# Editing an antibody Fv against a bacterial DUF952 protein

Target, a bacterial DUF952 domain-containing protein: MLIYKILRADEWAALQSSGETAGAPIDVSDGFVHFSTAEQVRETAAKHFAGADGLLLLAFDANALGEALKWEVSRGGALFPHLYAPLRLADVLWHKVLPFENGAHEFPDDL

Starting Fv: VH: QVQLVQSGAEVKKPGASVKVSCKGSGYTFTYGLLHWVRQAPGQRLEWIGEINIQYGNTKYNQKFKGRVTLTVDISASTAYMELSSLRSEDTAVYYCARFLASPIHHDIKMIWGQGTLVTVSS VL: DVVMTQSPLSLPVTPGEPASISCRSSQSHLLGGLGTLINWYLQKPGQSPQLLITGVSDRASGVPDRFSGSGSGTDFTLKISRVEAEDVGVYYCMQKDMYSTTFGQGTKVEIK

The site spanned helices, strands and loops. The antibody's light chain (LC) lay along target residues between Asp10 and Ser29, while its heavy chain (HC) covered Ser29 to Phe32 and reached Glu43, His48 and several residues between Lys70 and Tyr84. Binder residues are marked HC or LC and numbered sequentially along each chain. All structures and effects were predicted by computation and assessed at the interface, not measured.

Each candidate was made from, and compared with, the best design so far, called the reference.

## Candidate 1: HC Ser102Asp and Ile104Asp

Two aspartates entered CDR-H3, where HC Ser102 had grazed target Arg75 and HC Ile104 had rested against Glu43 and Phe80. The pair was expected to enhance affinity and became the reference.

HC Asp104 formed a salt bridge with target Lys47 and a backbone hydrogen bond to His48, while HC Asp102 found no steady partner. HC Tyr31 lost contact with target His82, as did HC His106 with His48. Charge pairing probably helped, although neither edit was tested alone.

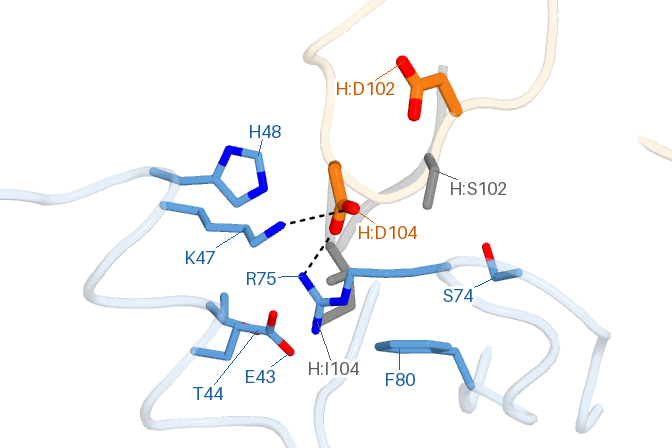
HC Ser102Asp and Ile104Asp, with old side chains in gray, new ones in orange, and target residues including Lys47, His48 and Arg75 in blue. In every panel, a dashed line is a polar contact in that particular model; some don't hold up in repeat predictions, and the text doesn't count them.

## Candidate 2: LC Leu37His

Histidine replaced LC Leu37, which had nestled against target Pro25, Val28 and Ser29 from CDR-L1. This was expected to reduce affinity sharply, so leucine stayed. The complex could not be modelled reliably, but a polar ring plausibly suited this largely nonpolar patch poorly.

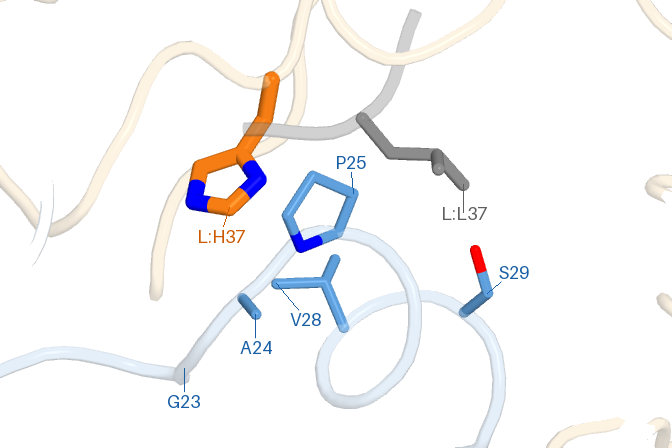
LC Leu37His beside target Pro25, Val28 and Ser29.

## Candidate 3: LC Leu34Gly

This edit removed a CDR-L1 side chain that had touched target Glu11, Ala14, Leu15, Thr21 and Gly23. Predicted affinity was essentially unchanged, and the reference stood. Glycine only brushed Ala14 and Thr21, suggesting that the leucine's broad contact brought little net benefit.

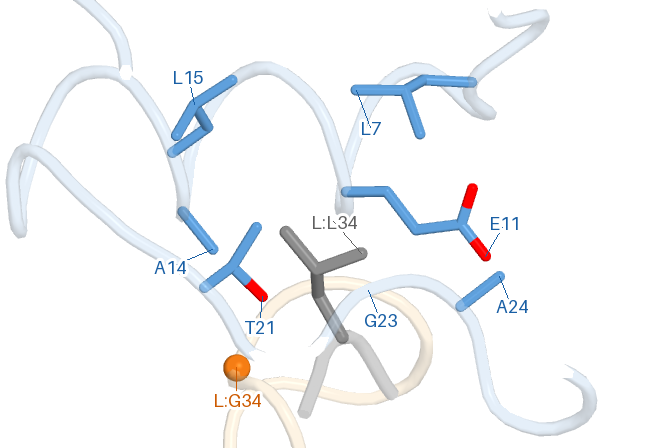
LC Leu34Gly with target Glu11, Ala14, Leu15 and Thr21.

## Candidate 4: LC Thr36Val

LC Thr36, in light contact with target Pro25 and Val28, became valine. The edit was expected to enhance affinity and was carried forward.

Valine made the same faint contacts, so these did not explain the gain. Exchanging a hydroxyl for a methyl group may have suited the nonpolar surroundings or the loop's conformation.

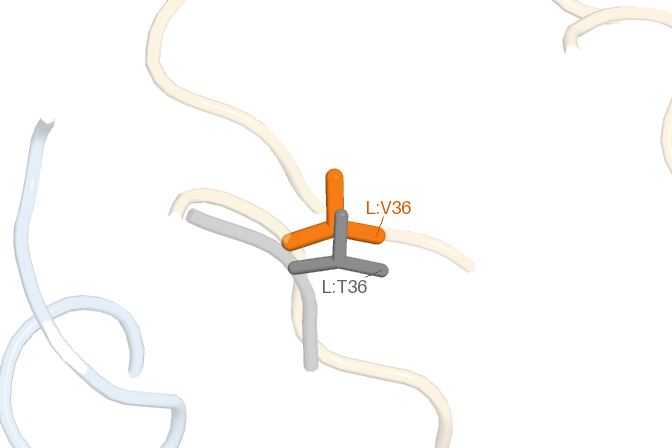
LC Thr36Val, with no target residue near enough to be drawn.

## Candidate 5: HC Leu33Phe

In CDR-H1, phenylalanine replaced HC Leu33, which had sat against target Asp30 and Gly31. A large reduction in affinity was expected, and leucine was retained. No dependable binding pose emerged. Packing against a glycine brings a side chain close to the backbone, perhaps too close here for an aromatic ring.

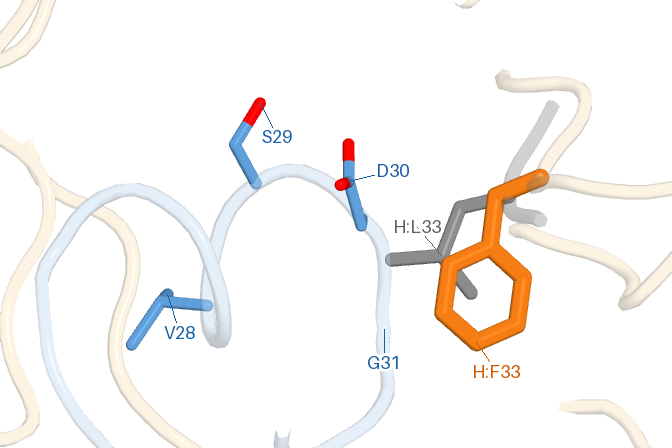
HC Leu33Phe next to target Val28 through Gly31.

## Candidate 6: LC Lys96Trp

LC Lys96 of CDR-L3 had leaned on target Val28 before becoming tryptophan. Expected to reduce affinity greatly, the edit was dropped. The binder's placement was uncertain, though a rigid indole may not have fitted where a flexible lysine did.

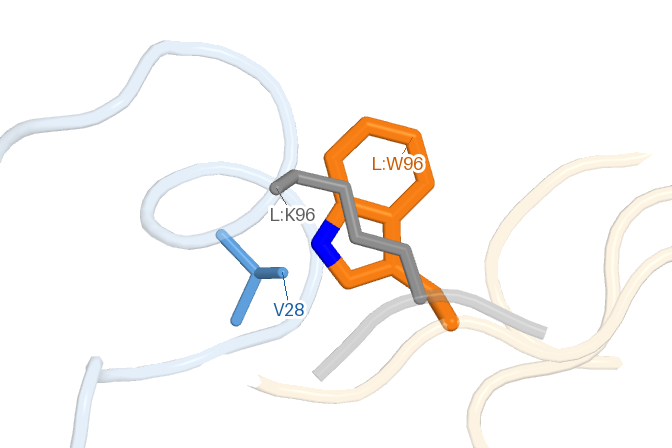
LC Lys96Trp near target Val28, with the variant laid onto the earlier design's pose.

## Candidate 7: LC Gly35Arg

Arginine replaced LC Gly35, whose backbone had hydrogen-bonded to target Thr21 and to the backbone of Gly23. The candidate was expected to reduce affinity severely and was set aside. Its contacts could not be assigned with confidence. Backbone pairing requires a close approach, which a long side chain probably obstructed.

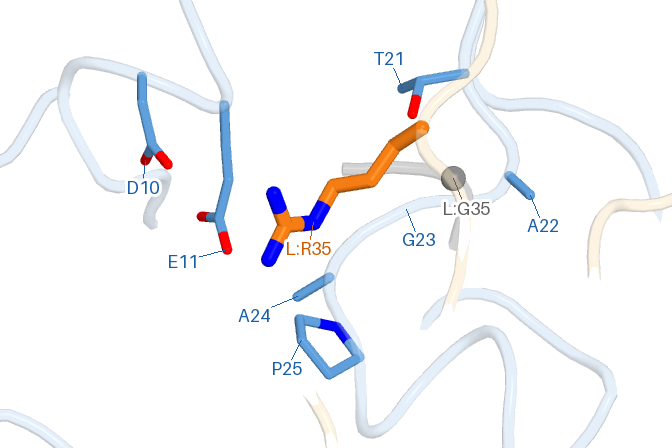
LC Gly35Arg with target Thr21 through Pro25.

## Candidate 8: HC Phe99Lys

In CDR-H3, HC Phe99 had contacted target Ser29 and was exchanged for lysine. Enhanced affinity was expected, making this the new reference.

The lysine formed a salt bridge with target Asp30, and HC His106 regained contact with target His48. A positive charge apparently served this polar, acidic spot better than a hydrophobic ring.

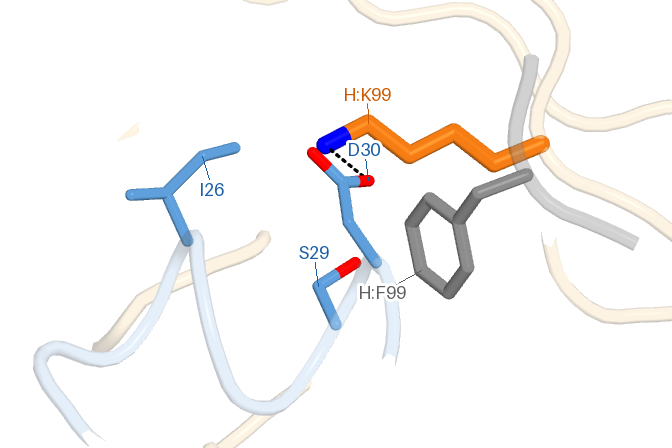
HC Phe99Lys beside target Ile26, Ser29 and Asp30.

## Candidate 9: HC Asp104Gln

Glutamine replaced HC Asp104, which in the current reference only skimmed target Lys47 and Arg75. The change was expected to reduce affinity substantially, so aspartate remained.

No trustworthy pose was obtained, and the faint earlier contacts hardly accounted for so large an effect. A short, negative side chain may have mattered between those basic residues.

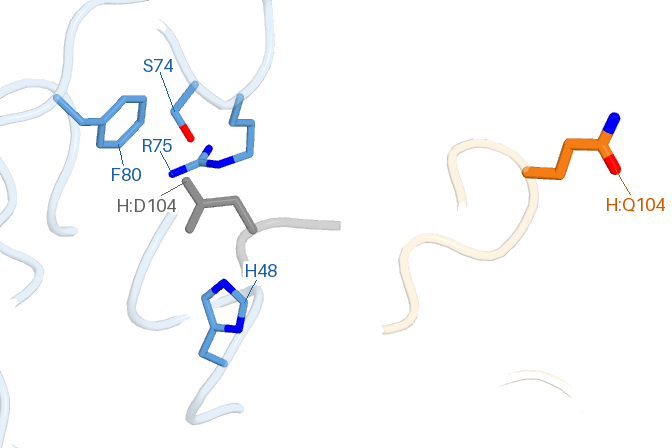
HC Asp104Gln with target His48, Ser74, Arg75 and Phe80, the variant superimposed on the earlier design's pose.

## Candidate 10: LC Gly32Ser and Leu37Phe

Both edits fell in CDR-L1, where LC Gly32 had grazed target Asp10 and LC Leu37 had covered Pro25, Val28 and Ser29. Together they were expected to reduce affinity steeply, and neither was kept. The binding geometry remained unresolved. Crowding by phenylalanine was plausible, but could not be separated from the loss of glycine's flexibility.

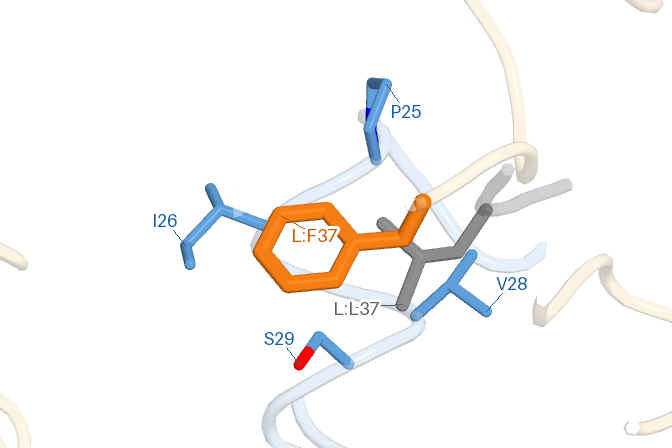
LC Leu37Phe with target Pro25, Ile26, Val28 and Ser29.

## Candidate 11: HC His105Asp

HC His105, which had no consistent target partner, became aspartate. This edit was expected to enhance affinity and joined the reference.

The aspartate only brushed target His48, Ser74 and Arg75, but its neighbours engaged: HC Pro103 met target Phe32, and HC Asp104 hydrogen-bonded to target His34 and, through its backbone, His48. HC Tyr55 lost a hydrogen bond to target Glu72, and HC His106 left His48. The benefit may have come from reseating a more acidic loop against a basic surface.

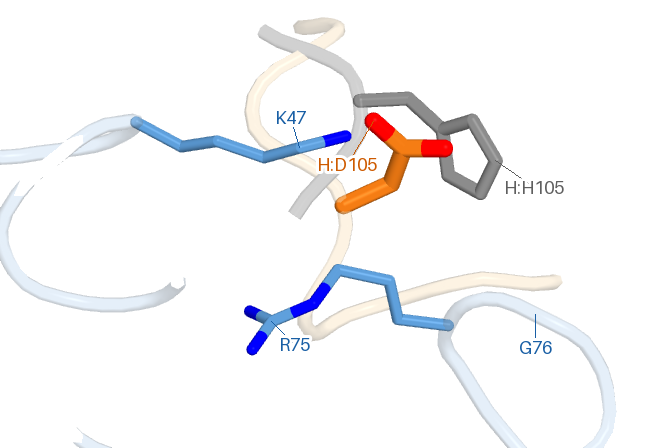
HC His105Asp near target Lys47, Arg75 and Gly76.

## Candidate 12: HC Leu33Ile and Tyr55Phe

Isoleucine replaced HC Leu33, which had contacted target Asp30 and Gly31, and phenylalanine replaced HC Tyr55 of CDR-H2, which had lain against Lys70 and Tyr84. Greatly reduced affinity was expected, and both edits were discarded.

Phenylalanine preserved the tyrosine's packing, whereas isoleucine scarcely reached Asp30. HC Tyr31 lost its packing against target Phe32, Glu72 and His82, although LC Lys96 gained a hydrogen bond to the target's Val28 backbone. Altered branching may have disturbed CDR-H1, but the missing hydroxyl could also have contributed.

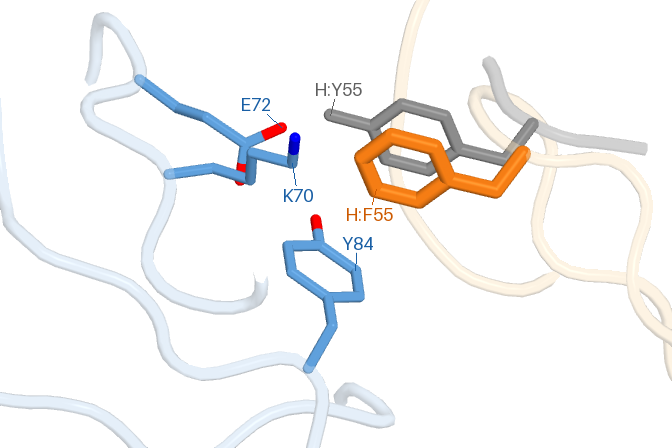
HC Tyr55Phe with target Lys70, Glu72 and Tyr84.

## Candidate 13: HC Gln54Arg and His106Asp

These edits placed charges where HC Gln54 had lightly touched target Glu72 and HC His106 had rested on Lys47. The combination was expected to enhance affinity and was adopted.

HC Arg54 formed a salt bridge with target Glu72. HC Asp106 kept the packing against Lys47, and both it and HC Asp105 formed salt bridges to that lysine. Charge complementarity was the likely reason, with each edit's share unknown.

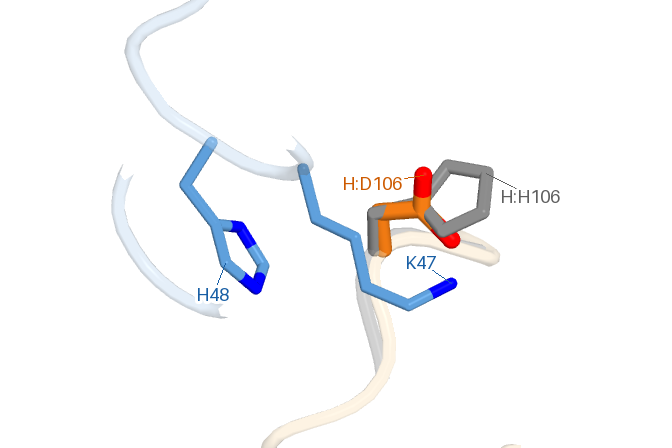
HC His106Asp beside target Lys47 and His48.

## Candidate 14: HC Tyr31Ile and LC Leu37Phe

Isoleucine replaced HC Tyr31, which had contacted target Phe32, Glu72, Val73 and His82 and hydrogen-bonded to the Val73 backbone. Phenylalanine replaced LC Leu37 on target Pro25, Val28 and Ser29. The pair was expected to reduce affinity strongly, leaving the reference in place.

Isoleucine retained only Phe32 and Glu72, without the hydrogen bond. Phenylalanine traded Val28 for Ile26, and LC Gly35 lost its backbone bond to target Gly23. Either disruption could have been responsible.

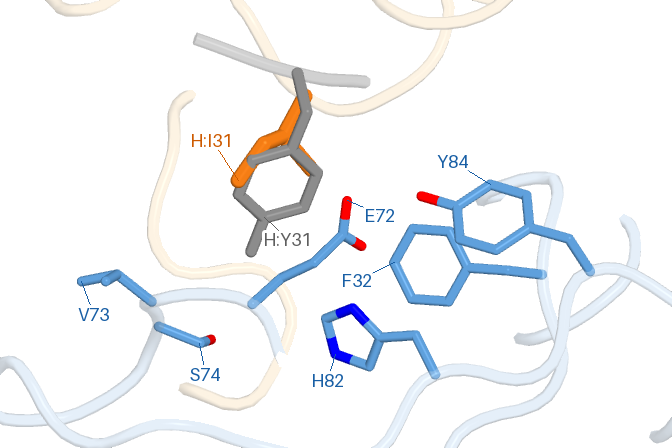
HC Tyr31Ile among target Phe32, Glu72, Val73 and His82.

## Candidate 15: LC Gly32Arg

LC Gly32, in marginal contact with target Asp10 and Glu11, became arginine. Reduced affinity was expected, so glycine stayed. Despite the nearby acids, arginine formed no salt bridge and merely grazed Asp10. The loop may have given up glycine's conformational freedom for nothing in return.

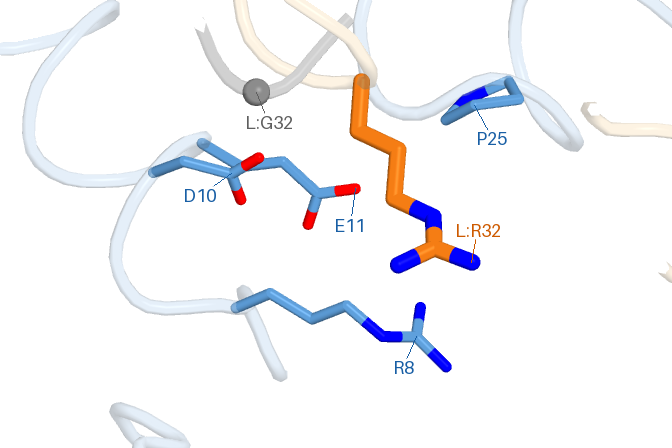
LC Gly32Arg near target Arg8, Asp10 and Glu11, with the old binder laid onto the new pose.

## Candidate 16: HC Asp105Thr

Threonine replaced HC Asp105, a salt-bridge partner of target Lys47. This was expected to reduce affinity and was not retained.

Threonine made only glancing contact with Lys47. Nearby, HC Pro103 shifted from target Phe32 to Ser74 and HC Asp104 gained a hydrogen bond to the Gly76 backbone, while HC Asp102 and Tyr31 lost packing against target Ser74 and Val73, respectively. Aspartate had outperformed both histidine and threonine, pointing to the value of its charge.

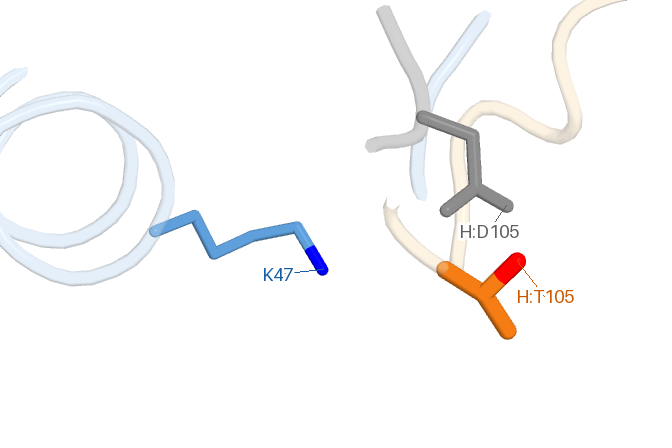
HC Asp105Thr beside target Lys47, with the old binder superimposed on the new pose.

## The resulting design

Candidate 13 was the best overall and was expected to enhance affinity greatly over the start. It carried HC Gln54Arg, Phe99Lys, Ser102Asp, Ile104Asp, His105Asp and His106Asp, plus LC Thr36Val, and its interface was predicted with confidence.

Final Fv: VH: QVQLVQSGAEVKKPGASVKVSCKGSGYTFTYGLLHWVRQAPGQRLEWIGEINIRYGNTKYNQKFKGRVTLTVDISASTAYMELSSLRSEDTAVYYCARKLADPDDDDIKMIWGQGTLVTVSS VL: DVVMTQSPLSLPVTPGEPASISCRSSQSHLLGGLGVLINWYLQKPGQSPQLLITGVSDRASGVPDRFSGSGSGTDFTLKISRVEAEDVGVYYCMQKDMYSTTFGQGTKVEIK

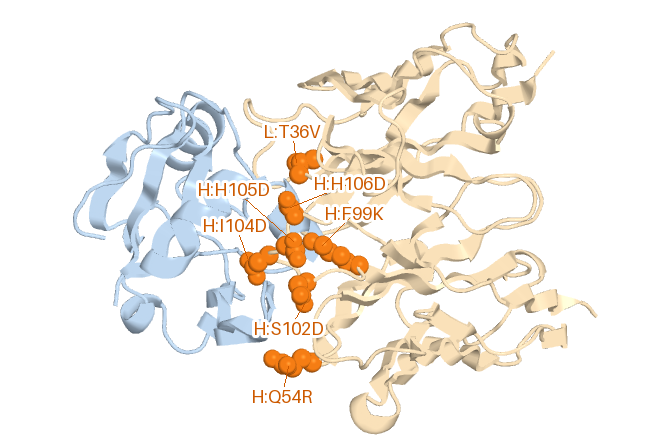
The whole final complex, with the target in pale blue, the binder in pale orange and side chains that differ from the start as orange spheres.

## What this target wanted from a binder

The predictions favored charges matched to specific partners: HC Lys99 with target Asp30, HC Arg54 with Glu72, and HC Asp105 and Asp106 with Lys47. Aspartate was also preferred at HC 104, where it ultimately hydrogen-bonded to target His34, Ser74 and His82, with backbone bonds to His48, Ser74 and Arg75. Single edits supported HC 99, 104 and 105, whereas HC 54, 102 and 106 changed only in pairs.

Around these charges, the models favored close fit: leucine at HC 33 against target Asp30 and Gly31, leucine at LC 37 on the Pro25 patch, glycine at LC 35 for backbone pairing, valine at LC 36, and a slender lysine at LC 96 beside target Val28. Tyrosines at HC 31 and 55 supplied aromatic packing, though neither was replaced alone. LC 34 tolerated losing its side chain.

The predictions argued against adding bulk at HC 33, LC 35 or LC 96, placing a ring at LC 37, removing the negative charge at HC 104 or 105, or putting arginine at LC 32, where nearby acids did not yield a salt bridge.